The target was a putative pterin-4-alpha-carbinolamine dehydratase.

Target sequence: MAERLTTEARKQALGGIPDWTEVSGRDAIGKTFVFKDFNEAFGFMTRAALVAEKMDHHPEWRNVYKTVEVVLSTHDAGGVTALDIELARAMNAIAKLTPG

Starting minibinder: HKLYRAFIDVIDDVDRREYTIAAVLKDAETGEVVDVEREKVKYDPIDLADGIVRILRLFRSLIPSDADMEVFMKIYRVKGGRVSSISVYAYWR

A model of the two together, with the target as the first chain:
Amino acid sequence: MAERLTTEARKQALGGIPDWTEVSGRDAIGKTFVFKDFNEAFGFMTRAALVAEKMDHHPEWRNVYKTVEVVLSTHDAGGVTALDIELARAMNAIAKLTPG
Amino acid sequence: HKLYRAFIDVIDDVDRREYTIAAVLKDAETGEVVDVEREKVKYDPIDLADGIVRILRLFRSLIPSDADMEVFMKIYRVKGGRVSSISVYAYWR
């Protein structure tokens, strides 16, 4: 049901989610989170996974040690939708509360 | 370096408001089970994350200090008889 954001709507939405940027060559947004250690990174991923599953909207993400690389896009819409913005916002909020 | 694998299943029982963690640590080369942990956690995402991290710290203490550990976690959301899931992969060097 979510529709791909227009270019203007996407720009406005990105202004509200710090450090998320467009992914080169894709209609997608990305952010790299760096934590104090593995435990902080995995605690973040656990909490984000609960939100993602509740939303039925899953990130493309990769962890190595204390780094979590995230890419968000809505495959069925062919690009970034409001669901991607909502999950990005939730991830920022979770990371802000993680000690480190 | 030696490699170990942690397999973590989480049941998010929405109706009962309960998290259950079941975790197994294996030697990646032999398949030998090194440890098994099971825990029920109060229905709070912070407590779930803390419980999982506690188990992973325990697993880390059971393997050589220079070993790597791959972590495979699957969270099953169970609500009204419906089940969906998300998989999380991580690598602790």

All structures and binding outcomes here were predicted by computer, not measured.

Round 1 changed the binder's Val71 to Phe, and the modelled interface deteriorated sharply. From strand 4, the valine had rested against the target's Phe38 and Phe42. The variant could not be placed on the target with confidence, perhaps because there was no room for another ring beside them.

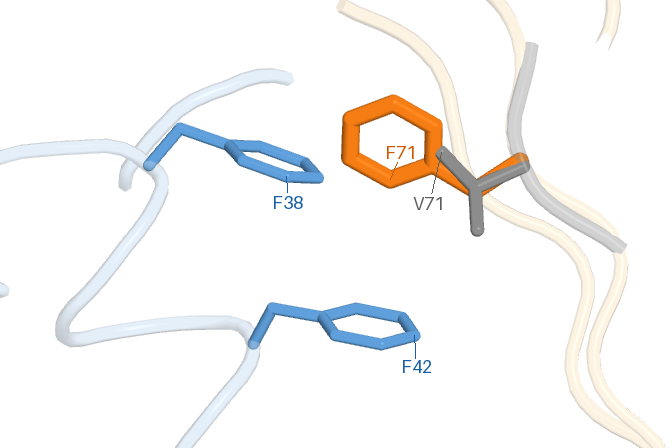
Val71 to Phe laid onto the earlier design's pose, with the old side chain gray, the new one orange, and target Phe38 and Phe42 blue. Dashes in these pictures mark polar contacts in a single prediction; a bond that most other predictions lack is treated as absent in the text.

Round 2 combined Ile46 to Arg with Asp47 to Glu, and computed binding went up. Both positions lay in the binder's helix 1. Ile46 had only grazed target Arg47, and the arginine put a second positive charge near it, which is normally unfavorable. Neither acid at binder position 47 kept a steady contact with the target. The contacts did not explain the gain, and neither replacement could be credited alone. Both entered the parent sequence, the best design so far and the basis for the next variant.

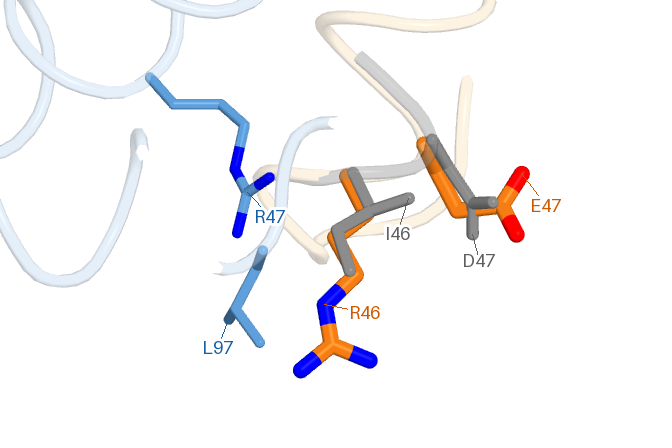
Ile46 to Arg and Asp47 to Glu, with target Arg47 and Leu97.

In round 3, Tyr91 to Ala left the prediction about level, and the parent sequence was kept. This strand 5 residue had hydrogen-bonded through its backbone to target Asn63 and to the backbone of target Tyr65. Alanine retained the first bond, though not the second. The tyrosine ring apparently added little at a position that met the target through its main chain.

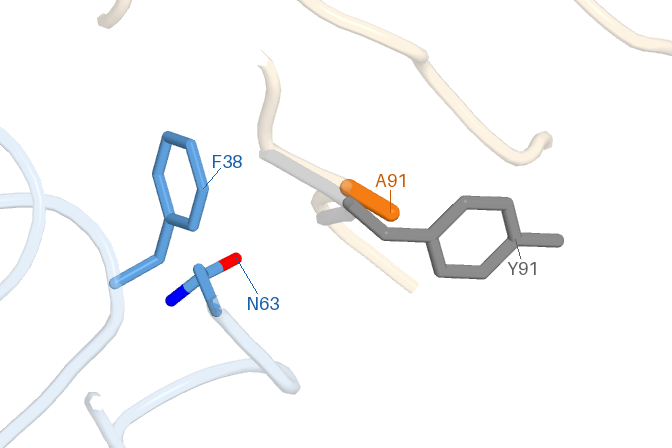
Tyr91 to Ala, with target Phe38 and Asn63.

Val88 to Tyr, in round 4, came out far behind in the prediction. The valine on strand 5 had nestled among the target's Phe42, Met45 and Trp61, whereas the variant had no reliable bound arrangement. That hydrophobic site probably could not accommodate a long aromatic side chain.

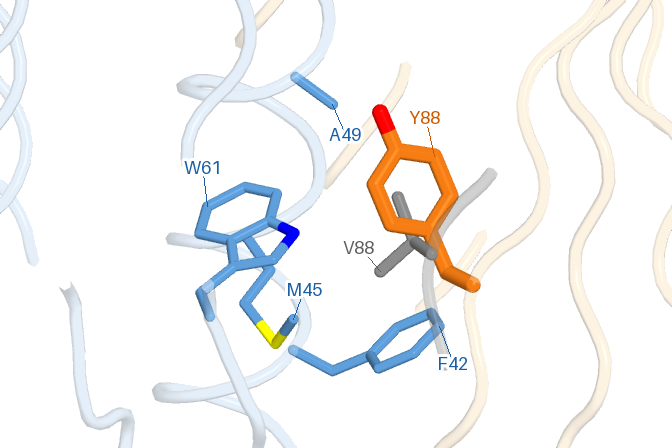
Val88 to Tyr, with the target's Phe42, Met45, Ala49 and Trp61.

Round 5 took the binder's Ala49 to Tyr, and computed binding went down steeply. The alanine on helix 1 had fitted against Gly43, Thr46 and Arg47 of a target helix. Tyrosine reached only Gly43, and binder Arg57 lost touch with target Asn39. Glycine lets a neighboring helix approach closely, so a bulky ring opposite it may have wedged the two helices apart.

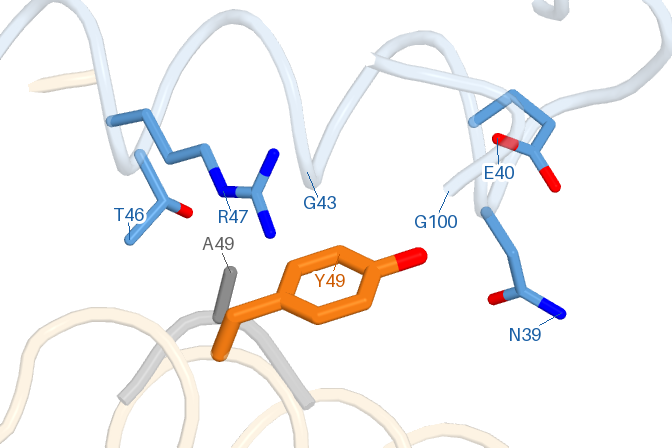
Binder Ala49 to Tyr, with target Asn39, Gly43, Thr46 and Arg47.

With Arg77 to Gln in round 6, the modelled interface deteriorated greatly. The arginine had extended from strand 4 along target Glu53 and Lys54, while the shorter, neutral glutamine touched only Glu53. Reach likely mattered, and a positive charge near the glutamate may have helped too, although no salt bridge was seen.

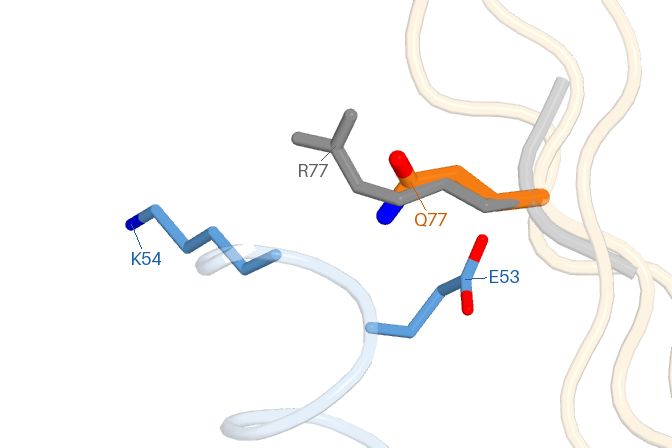
Arg77 to Gln, with target Glu53 and Lys54.

Round 7 paired Arg46 to Met with Ala49 to Tyr in the binder's helix 1, and the variant finished far behind in the prediction. Methionine removed the like charge near target Arg47, and tyrosine displaced the small side chain facing target Gly43, Thr46 and Arg47. No dependable complex emerged. The tyrosine had been costly alone and could account for the loss, leaving the methionine's effect unknown.

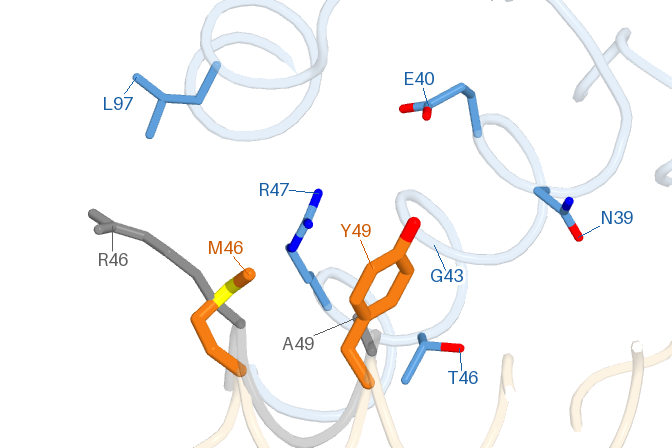
Binder Arg46 to Met and Ala49 to Tyr, with target Gly43, Thr46 and Arg47.

In round 8, Val53 to Asn improved the modelled interface. The valine on helix 1 had simply leaned on target Asn39. Asparagine kept that contact and added hydrogen bonds to both the side chain and the backbone of Asn39. An amide can donate and accept hydrogen bonds, which probably suited this polar spot well enough to outweigh a lost contact between binder Val88 and target Phe42. Asn53 joined the parent sequence.

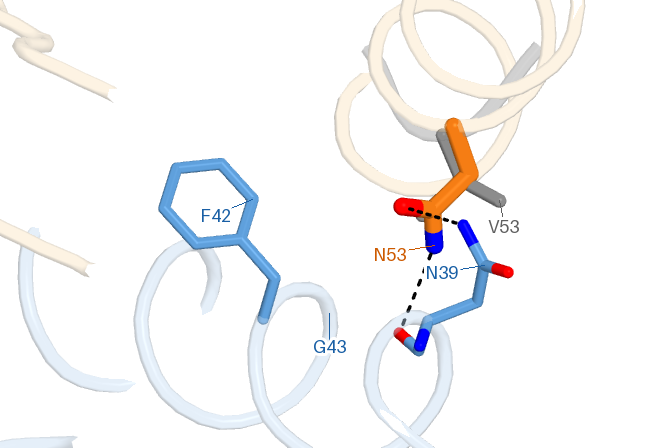
Val53 to Asn, with target Asn39, Phe42 and Gly43.

Round 9 changed Val71 to Leu, and computed binding went far down. In the parent sequence the valine touched target Phe42, and leucine reached Phe38 as well. On the neighboring strand, however, binder Tyr91 lost its backbone hydrogen bonds to target Asn63 and Tyr65, and binder Trp92 came away from Tyr65. The extra bulk seemed to lift strand 5 off the target, in keeping with the crowding suspected for phenylalanine.

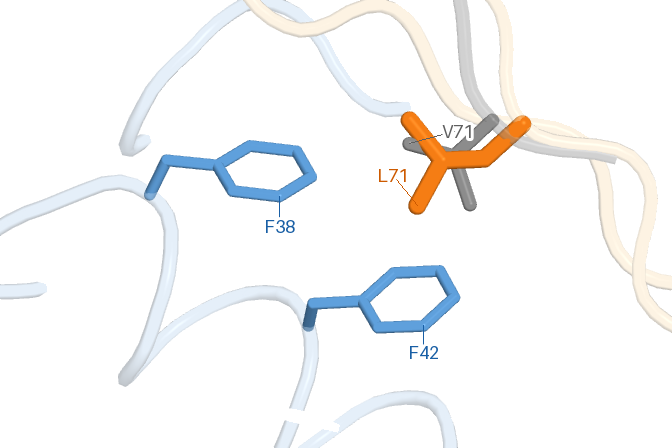
Val71 to Leu, with target Phe38 and Phe42.

Ile75 to Phe and Ala90 to Tyr came together in round 10, and the modelled interface deteriorated severely. Ile75 on strand 4 had contacted target Leu50, and Ala90 on strand 5 had sat against target Phe38, Phe42 and Asn63. The variant's position on the target was uncertain. Either new ring might have overfilled its site, but their effects could not be separated.

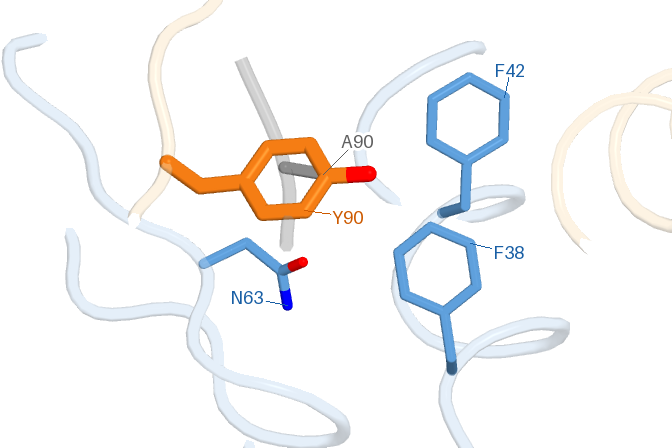
Ala90 to Tyr, with target Phe38, Phe42 and Asn63.

Round 11, Trp92 to Asn, left computed binding essentially unchanged and was not carried forward. At the end of strand 5, tryptophan had covered target Phe38 and Tyr65, while asparagine touched only Phe38. A large aromatic side chain therefore appeared dispensable here.

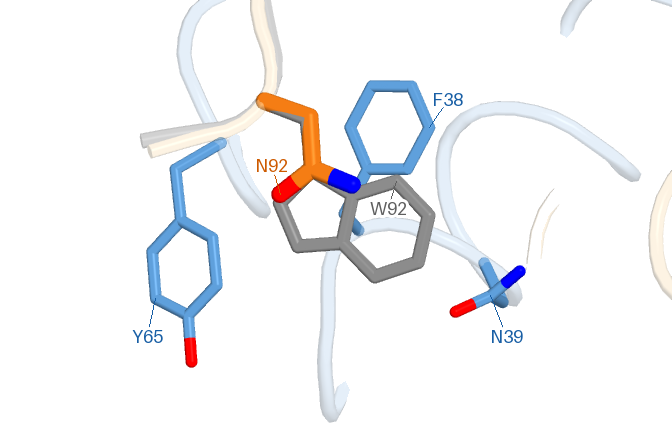
Trp92 to Asn, with target Phe38, Asn39 and Tyr65.

Round 12 joined Val71 to Phe with Val88 to Trp, and the pair came out far behind in the prediction. Val71 had been touching target Phe42, and Val88 target Met45 and Trp61. The variant gave no trustworthy complex from which to read new contacts. An aromatic ring at either position had already fared badly alone, so both replacements may have caused crowding.

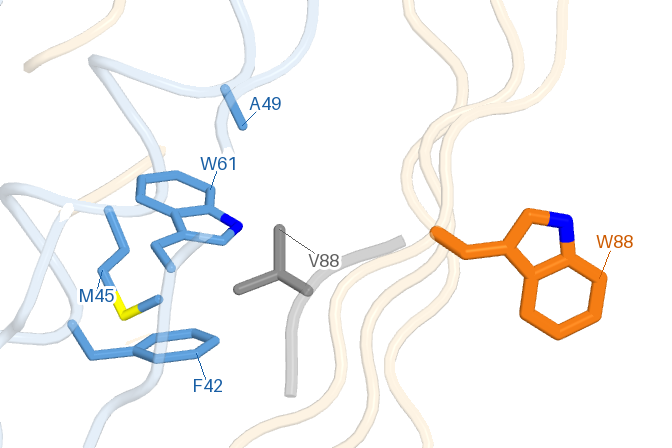
Val88 to Trp laid onto the earlier design's pose, with the target's Phe42, Met45, Ala49 and Trp61.

In round 13, Ile52 to Tyr sent computed binding sharply down. The isoleucine on helix 1 had lain against target Phe42, and with tyrosine the binder found no convincing placement. Several binder side chains already surrounded Phe42, probably leaving little space for a larger one with a polar tip.

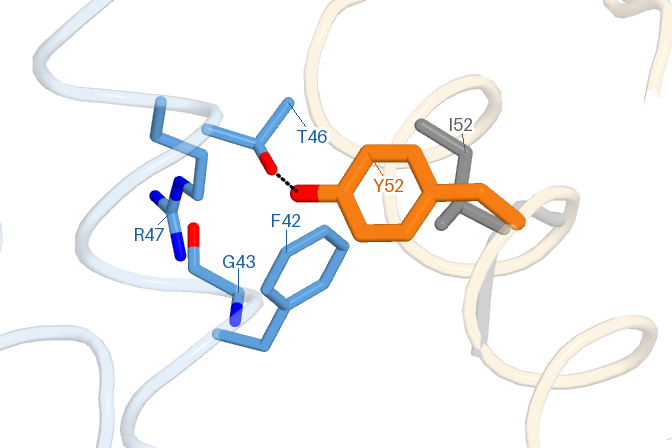
Ile52 to Tyr, with target Phe42, Gly43, Thr46 and Arg47.

Round 14 brought Tyr19 to Glu and Val71 to Ile, and the modelled interface deteriorated by a wide margin. Tyr19 on strand 2 had helped cover target Leu50, whereas glutamate made no lasting contact. Isoleucine touched target Phe38 in addition to Phe42, and binder Ala49 parted from target Gly43. The cause could have been lost hydrophobic cover, added bulk at position 71, or both.

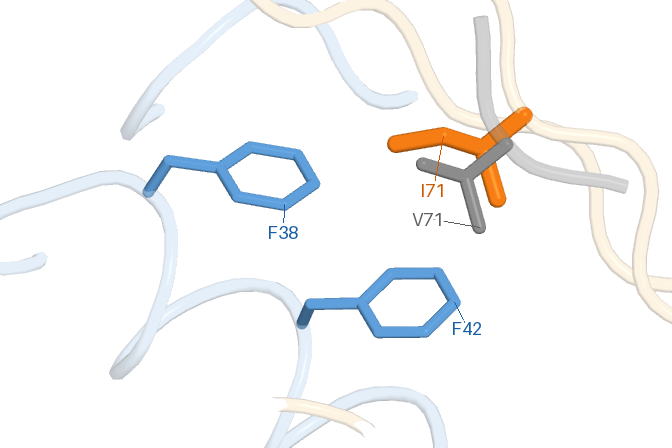
Val71 to Ile, with target Phe38 and Phe42.

Leu56 to Phe and Arg93 to Pro, in round 15, finished about even in the prediction. On helix 1, phenylalanine kept the leucine's contact with target Phe42 and added Phe38. At the binder's tail, proline settled against target Tyr65, where arginine had only brushed Val64 and Tyr65. Elsewhere, binder Asp12 met target Leu50, but binder Ala49 and Arg57 lost target Thr46 and Asn39, respectively. Gains and losses may have cancelled, and neither replacement was retained.

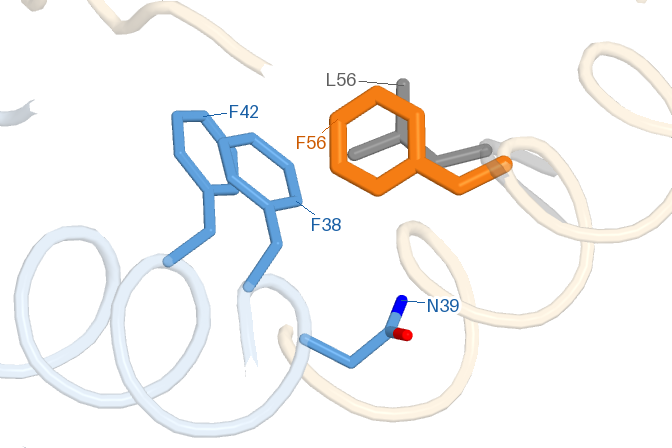
Leu56 to Phe, with target Phe38, Asn39 and Phe42.

Round 16 changed Ala90 to Gly, and computed binding went up. Alanine had pressed against target Phe38, Phe42 and Asn63, which glycine only skimmed. Its neighbors gained, however: binder Val88 recovered target Phe42, Trp92 reached target Asn39, and Arg93 settled on target Val64. Removing the methyl group may have let strand 5 lie closer, despite glycine's usual cost to strand stability. Gly90 became part of the parent sequence.

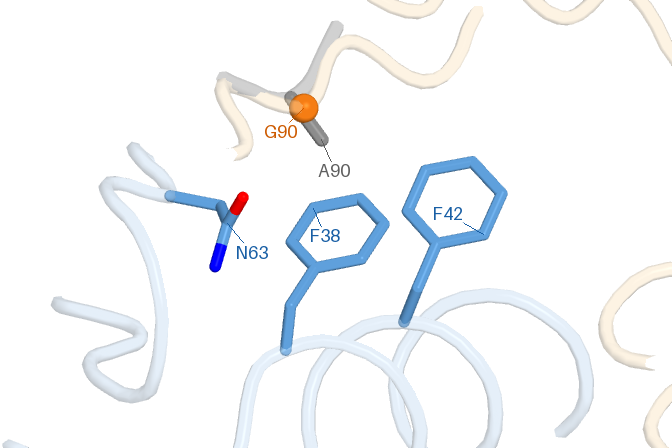
Ala90 to Gly, with target Phe38, Phe42 and Asn63.

In round 17, Leu48 to Asp came out far behind in the prediction. The leucine on helix 1 had rested on target Thr46 and Leu50. Aspartate formed a salt bridge with target Arg47 instead. Binder Pro45 also lost target Leu50, binder Ala49 lost target Gly43, and binder Arg46 no longer lay near target Arg47. The new charge pair apparently could not make up for the lost nonpolar packing.

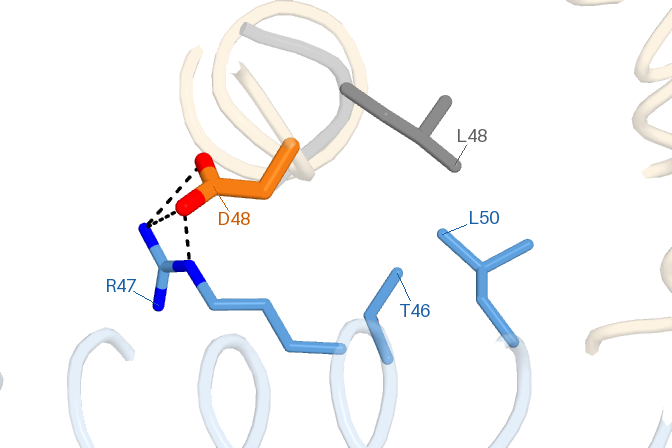
Leu48 to Asp, with target Thr46, Arg47 and Leu50.

The best design overall was that of round 16, carrying Ile46 to Arg, Asp47 to Glu, Val53 to Asn and Ala90 to Gly. It came out far ahead of the start in the prediction, with a confidently modelled interface.

Final sequence: HKLYRAFIDVIDDVDRREYTIAAVLKDAETGEVVDVEREKVKYDPRELADGINRILRLFRSLIPSDADMEVFMKIYRVKGGRVSSISVYGYWR

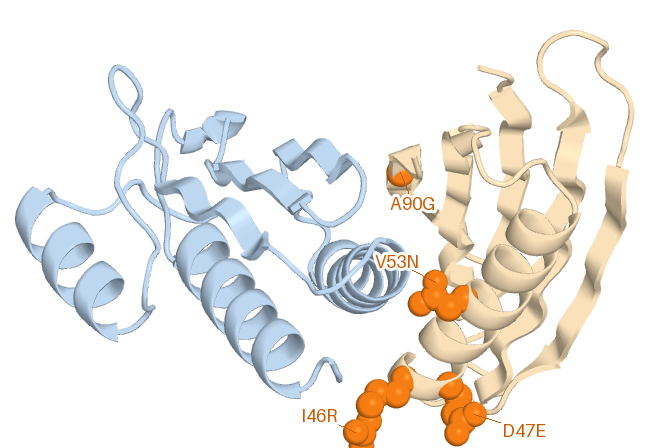
The whole final complex, with the target pale blue, the binder pale orange, and side chains that differ from the start as orange spheres.

The predictions favored a binder that covered the target's Phe38, Phe42, Met45, Thr46 and Leu50 with closely fitting nonpolar side chains. On the binder, that meant leucine at 48, isoleucine at 52 and compact valines at 71 and 88, with very small residues where the chains seemed closest: alanine at 49 and glycine at 90. Binder Tyr19 and Ile75 also covered Leu50, though neither was changed alone. Around this core, the predictions preferred an amide at binder position 53 for target Asn39 and a long arginine at 77 beside target Glu53 and Lys54. Strand 5 supplied backbone hydrogen bonds to target Glu53, Asn63 and Tyr65, while its positions 91 and 92 tolerated smaller side chains. Binder Arg46 and Glu47 were favored as a pair, for no clear reason. The replacements to avoid, by these predictions, were aromatic rings at binder positions 49, 52, 71 and 88, even the modest enlargement to leucine at 71, and trading the hydrophobic contact at 48 for a salt bridge.